Fitting a nanobody to a YbaK domain

How does a binder grip a surface that offers small side chains and exposed backbone? This site on a bacterial YbaK/aminoacyl-tRNA synthetase-associated domain-containing protein comprises a helix rich in small residues, a short loop and a strand. Every structure and binding change described here is a computed prediction, not an observation.

Target: MTPQEQQVATHLASLGIPFTCYEHPPVSTAEEAEKYWAGIDAFHCKNLFLRNQKGDRHYLVIVKHLKRADLRAVADQIGDGRFSFASPERLMTHLGLTPGSVSPFGLINDADHGVRVVLDRDLKAATLVSFHPNINTATITLTWADFLRFLESCGNRVLYVTV

Starting nanobody: QVQLVESGGGLVQTGGSLRLSCAASGRTDFLLVMGWFRQAPGKEREFVSSINANNDRTFYANSVKGRFTISRDNAKNTVYLQMNSLKAEDTAVYYCAAFSLFTRVFNVYEGYLYWGQGTQVTVSS

In silico complex, binder last:
Amino acid sequence: MTPQEQQVATHLASLGIPFTCYEHPPVSTAEEAEKYWAGIDAFHCKNLFLRNQKGDRHYLVIVKHLKRADLRAVADQIGDGRFSFASPERLMTHLGLTPGSVSPFGLINDADHGVRVVLDRDLKAATLVSFHPNINTATITLTWADFLRFLESCGNRVLYVTV
Amino acid sequence: QVQLVESGGGLVQTGGSLRLSCAASGRTDFLLVMGWFRQAPGKEREFVSSINANNDRTFYANSVKGRFTISRDNAKNTVYLQMNSLKAEDTAVYYCAAFSLFTRVFNVYEGYLYWGQGTQVTVSS
Repeated sequence: MTPQEQQVATHLASLGIPFTCYEHPPVSTAEEAEKYWAGIDAFHCKNLFLRNQKGDRHYLVIVKHLKRADLRAVADQIGDGRFSFASPERLMTHLGLTPGSVSPFGLINDADHGVRVVLDRDLKAATLVSFHPNINTATITLTWADFLRFLESCGNRVLYVTV
Repeated sequence: QVQLVESGGGLVQTGGSLRLSCAASGRTDFLLVMGWFRQAPGKEREFVSSINANNDRTFYANSVKGRFTISRDNAKNTVYLQMNSLKAEDTAVYYCAAFSLFTRVFNVYEGYLYWGQGTQVTVSS
């Protein structure tokens, strides 16, 4: 188990959140991960780390991995101007993550709670959801309800949109 | 192999106190987190409190913050839950649980693996 996996797993255990962790070879995209996810019955999520045009606010947009995210439609619902992908430097600064490993568990590293979490409303239908545990060599599953408990514990602002 | 045994449950009046104990035996040196969960009749099991075995950091469910205190005694491999200002809604079977990175089947492992049998806490008015 990598240090990133152990830190996330221990944090979830400390919050009383049950989970399952699946280790696999490195994957950088949702398409690469699909072959390892085939036996896992969960809403597999992709996580888009975005910023507003000024660059003074950051958004973590969470959607099902096969869904095409219309960033303009998301931005219009949020009302913070146009969105673009945040740089790897911004990703490291705010979430402590590298590209290919973007995960809501990086919110543990967001000390000022400045990242805004944006959830696709379709995720409410999930029984289980899946994410990388801050490293692209593993996938964690947990219930949707417990994921919301994790988000509540982080204290970041949570918004829902229709993607 | 880890065995967890709870004790200290019982009947208590609203506003009263109880202290639960969880004794761990077996391969306890690999345990990372110990915690308490509870299950009321007809409800799902819920998290109560946890303590990290390495740094003693504690966490509490919102419903028990300020009233319950988790602690441990490393010499006895025992975790305690001091429950004060008890309310009727605290009535439940209380389970001790432990998290370890111990069990792995190929590339899969799970969160809390070890559970006690539970101890009944009943709070009457």

Numbering runs sequentially along each chain, without an antibody scheme. Residues numbered 23 or below are the target's here, and higher numbers are the binder's. Each mutant is compared with the reference, the best design so far.

Problem: What does S to H at position 50, in CDR2, do?

Solution: Predicted affinity falls sharply. S50 lies against target S14 and hydrogen-bonds to its backbone, while the mutant has no reliable placement. A histidine ring is probably too bulky here.

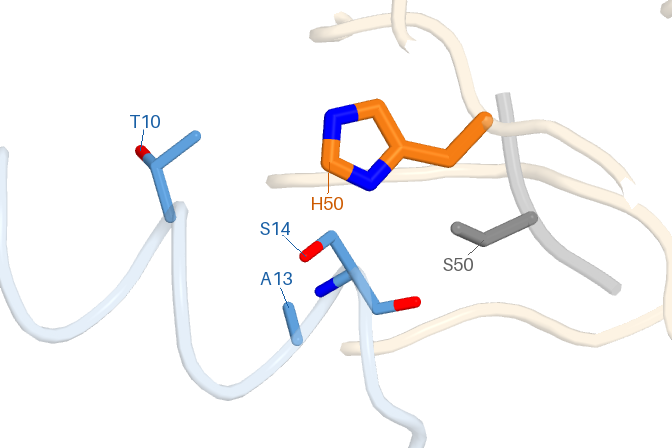
S to H at position 50 near target T10, A13 and S14, with the old side chain gray, the new orange and the target blue. Each close-up shows one of several predicted models, with close polar atoms joined by dashes; some don't hold up in repeat predictions, and the text doesn't count them.

Problem: How does G to I at position 111, in CDR3, fare?

Solution: Predicted binding is reduced. Isoleucine touches target F19, but glycine's backbone hydrogen bond to that residue disappears. The binder shifts, trading several other contacts, perhaps to make room for the side chain.

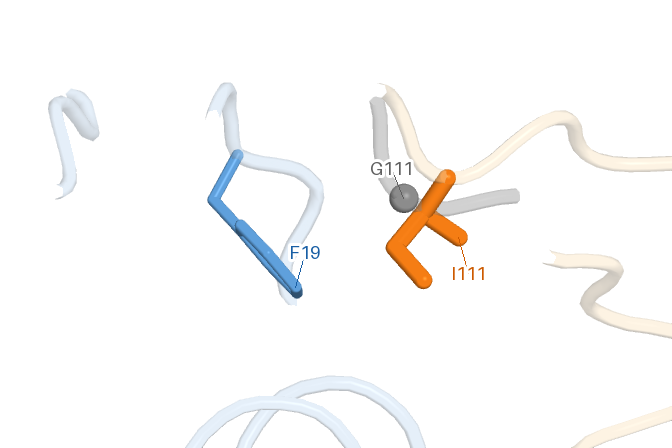
G to I at position 111 beside target F19.

Problem: What follows from F to W at position 99 with Y to V at position 112, both in CDR3?

Solution: A large predicted loss, with no dependable pose. F99 covers target A9, T10, A13 and F19, while Y112 rests on A13 and hydrogen-bonds to its backbone. Tryptophan may crowd the patch, and valine lacks tyrosine's hydroxyl; either could be responsible.

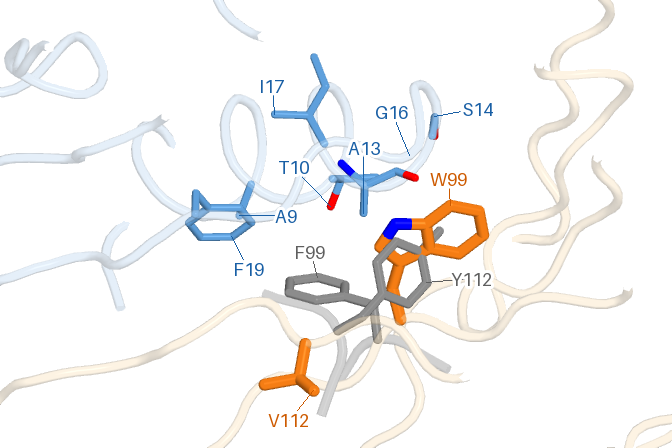
The edits at 99 and 112 near target A9, T10, A13, S14 and F19.

Problem: What about L to P at position 32, in CDR1, with R to D at position 104 and Y to V at position 112, in CDR3?

Solution: The modelled interface deteriorates badly, leaving the pose uncertain. Aspartate puts a like charge where R104 forms a salt bridge with target E23. Y112's hydroxyl goes too, and proline may distort CDR1, so the cause is unresolved.

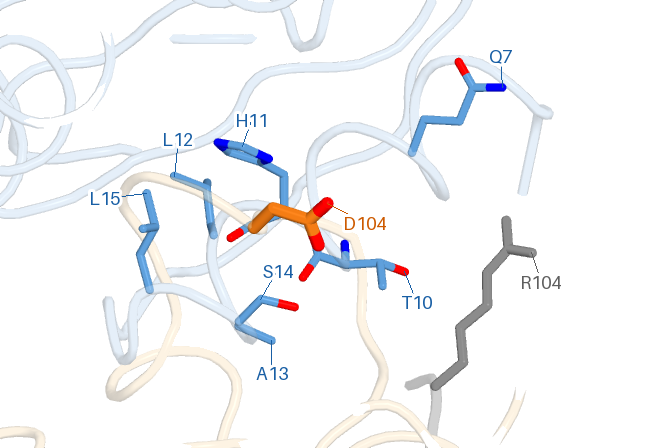
R to D at position 104, overlaid on the earlier pose, with target T10, H11, A13 and S14 among the residues drawn.

Problem: What comes of F to S at position 106, in CDR3?

Solution: Predicted affinity rises, and this mutant becomes the reference. Neither residue touches the target consistently, so the contacts do not explain the gain.

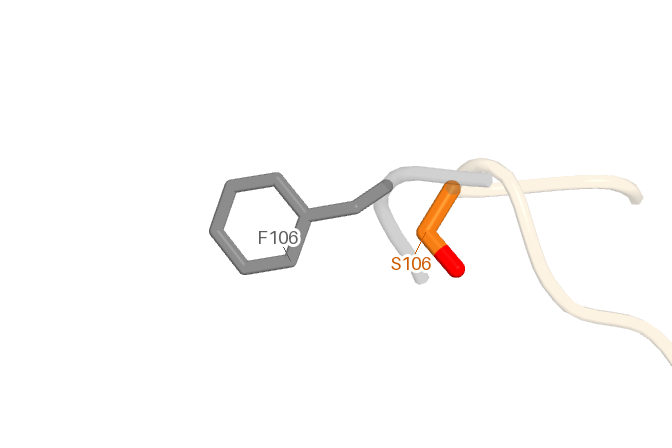
F to S at position 106, with no target residue near enough to draw.

Problem: How does G to I at position 111 fare with S106 present?

Solution: Predicted affinity is much lower. The backbone bond to target F19 survives this time, but framework F47 slips from target L15 and G16 toward S14, and S50 loses its bond to the S14 backbone. The added bulk seems to unsettle other parts of the interface.

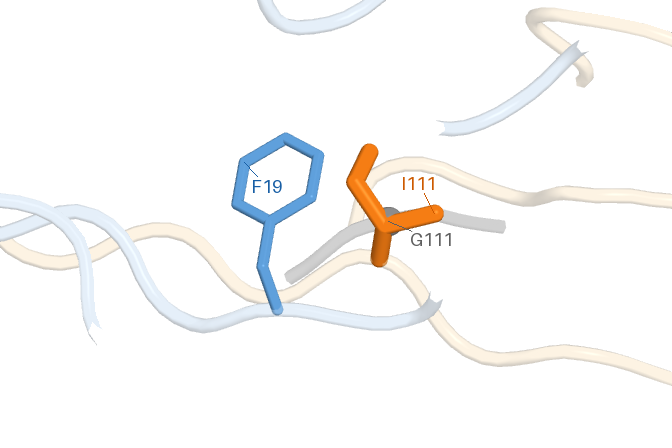
G to I at position 111 next to target F19.

Problem: What happens with L to A at position 32 and R to Y at position 104?

Solution: Predicted binding is improved, and both edits enter the reference. Position 32 only grazes the helix before and after. Y104 makes no lasting contact, so the salt bridge to target E23 appears dispensable. Binder Y109 gains contact with E5 while E110 leaves T20, but neither edit can be credited alone.

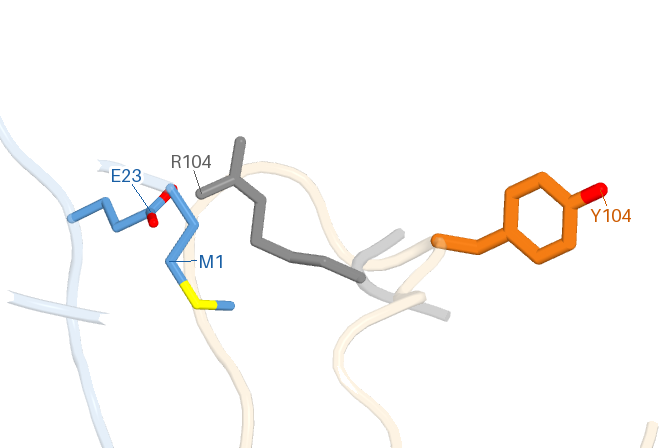
R to Y at position 104 near target M1 and E23.

Problem: What results from N to T at position 52, in CDR2, with F to D at position 102 and V to S at position 105, in CDR3?

Solution: A predicted gain, and all three are carried forward. Position 52 still just brushes target S14, and the others make no sustained contact. Replacing unengaged hydrophobic side chains with polar ones may suit the loop, though the contacts offer no explanation.

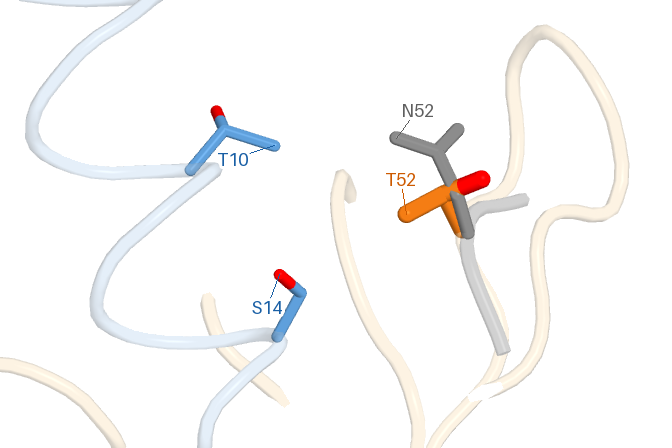
N to T at position 52 near target T10 and S14.

Problem: How do S to T at position 50, T to A at position 52 and Y to W at position 109, in CDR3, fare together?

Solution: Predicted affinity drops steeply. Positions 50 and 52 keep their contacts. W109 retains the backbone bond to target C21, reaches A9 and hydrogen-bonds to E23, but loses tyrosine's hydrogen bond to E5. That exchange may be costly, though the CDR2 edits could contribute.

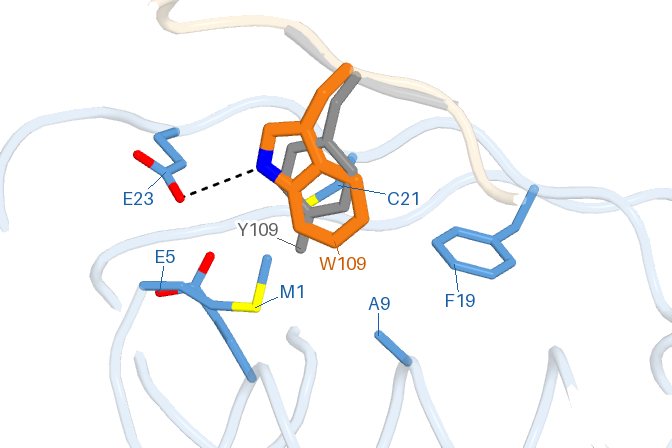
Y to W at position 109 among target M1, E5, A9, F19, C21 and E23.

Problem: What does V to Y at position 33, in CDR1, do?

Solution: Predicted binding is greatly reduced, and no convincing pose emerges. V33 sits against target A13 and S14, where an aromatic ring probably cannot fit.

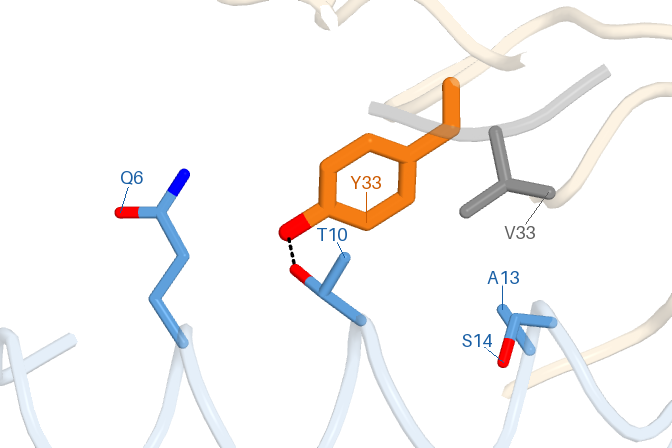
V to Y at position 33 near target Q6, T10, A13 and S14.

Problem: What about S to T at position 50 with G to L at position 111?

Solution: The predicted loss is large. T50 keeps serine's contacts, and L111 keeps its backbone bond while touching target A13, P18 and F19. However, binder F99 loses F19 and L101 loses M1. Leucine may displace its neighbours, although threonine's effect is not isolated.

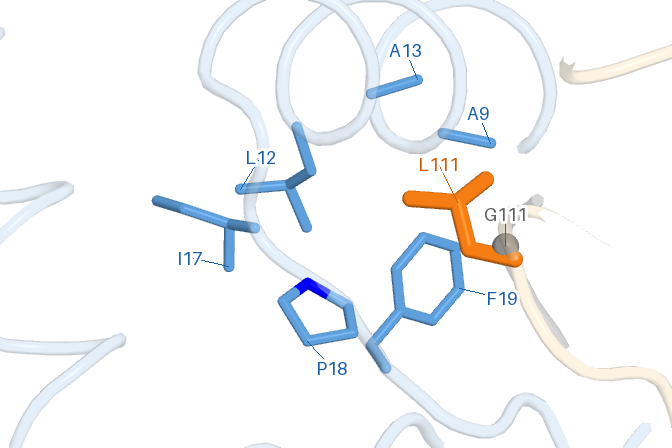
G to L at position 111 near target A13, P18 and F19.

Problem: What follows from F to N at position 99, L to I at position 101 and E to D at position 110, all in CDR3?

Solution: Predicted affinity is far lower, with no settled pose. Small, polar asparagine is a likely cause, since it cannot match F99's coverage. Yet the other edits also alter L101, which meets target M1 and Q6, and E110, which skims F19 and T20.

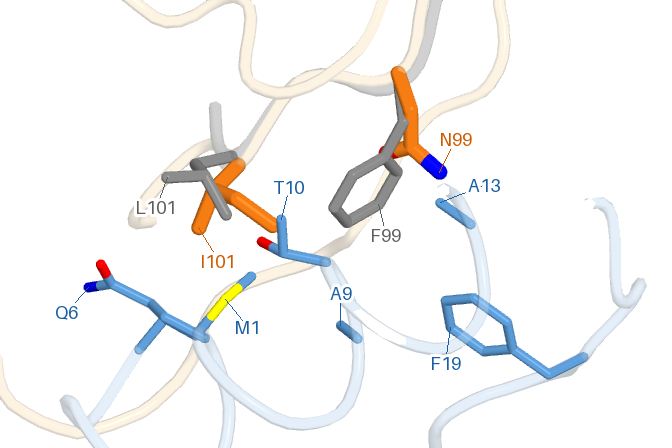
The edits at 99 and 101, overlaid on the earlier pose, near target M1, Q6, A9, T10, A13 and F19.

Problem: What comes of S to P at position 106, G to L at position 111 and Y to Q at position 112?

Solution: The modelled interface deteriorates severely, and the binder cannot be placed reliably. Proline may constrain the loop, leucine adds bulk beside target F19, and glutamine removes the ring lying on A13. Their effects cannot be separated.

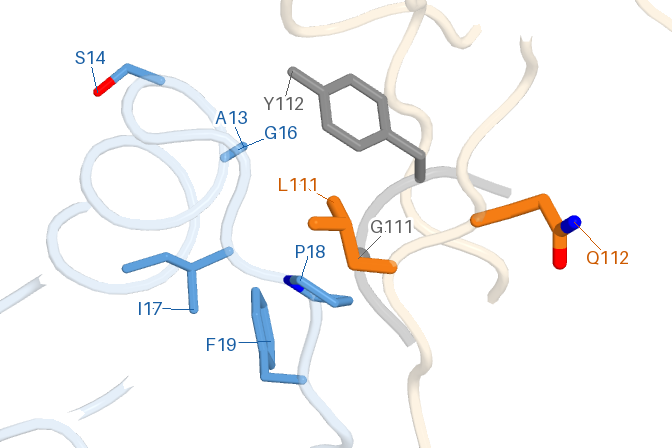
The edits at 111 and 112 near target A13, S14, G16, I17, P18 and F19.

Problem: How does F to L at position 99 fare?

Solution: Predicted affinity falls. Leucine keeps target A9 and A13 but misses T10 and F19, and binder Y109 loses contact with E23. Hydrophobicity alone seems insufficient without the ring's reach.

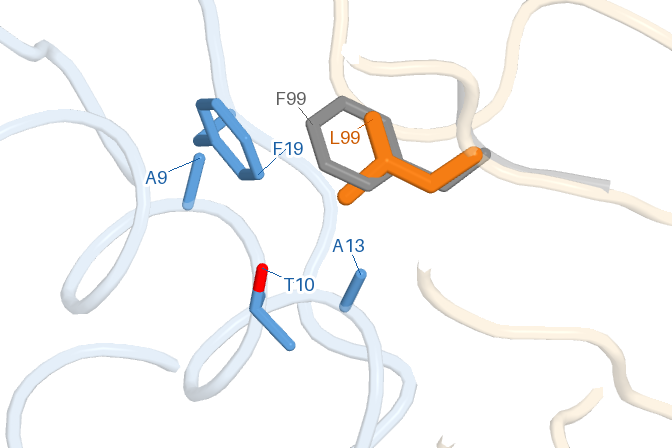
F to L at position 99 near target A9, T10, A13 and F19.

Problem: What happens with S to L at position 106, Y to W at position 109 and G to D at position 111?

Solution: A heavy predicted loss, without a trustworthy pose. Position 106 turns hydrophobic again, the hydroxyl that bonds to target E5 goes, and a charge arrives beside nonpolar F19. Any of these could matter.

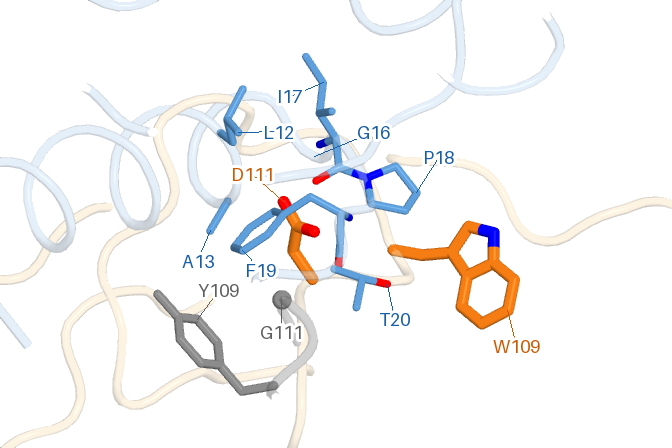
The edits at 109 and 111, overlaid on the earlier pose, near target A13, P18, F19 and T20.

The best design is the eighth mutant, carrying A32, T52, D102, Y104, S105 and S106. Its predicted binding is much improved over the start, and its interface is modelled with confidence.

Final nanobody: QVQLVESGGGLVQTGGSLRLSCAASGRTDFLAVMGWFRQAPGKEREFVSSITANNDRTFYANSVKGRFTISRDNAKNTVYLQMNSLKAEDTAVYYCAAFSLDTYSSNVYEGYLYWGQGTQVTVSS

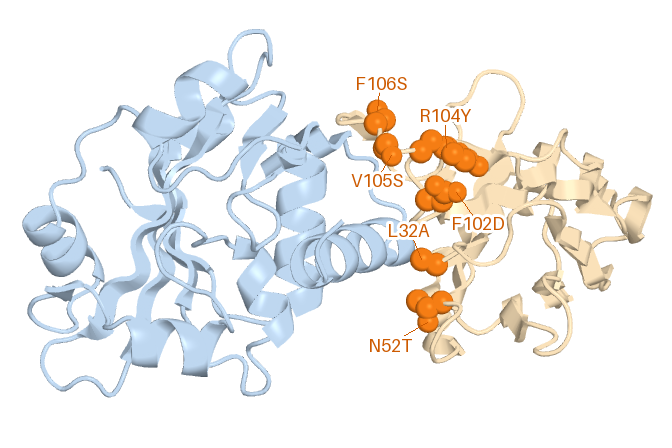
The final complex, with the target pale blue, the binder pale orange and the changed side chains as orange spheres.

For this target, the predictions favor compact V33 and S50 against A13 and S14, with a phenylalanine at 99 spanning the helix and F19. Binder N107, Y109 and G111 bond backbone to backbone with target E23, C21 and F19, with glycine preferred at 111. Tyrosines at 109 and 112 supply rings and hydrogen bonds, though they are only tested alongside other edits. Binder F37, F47 and F59 cover the stretch from S14 to G16, while L101 meets M1 and Q6, and V108 meets Y22.

The predictions disfavor bulk at 33, 50 and 111 and a smaller side chain at 99. The gains come at the margins, with serine at 106 and, as part of a group, polar residues at 102 and 105.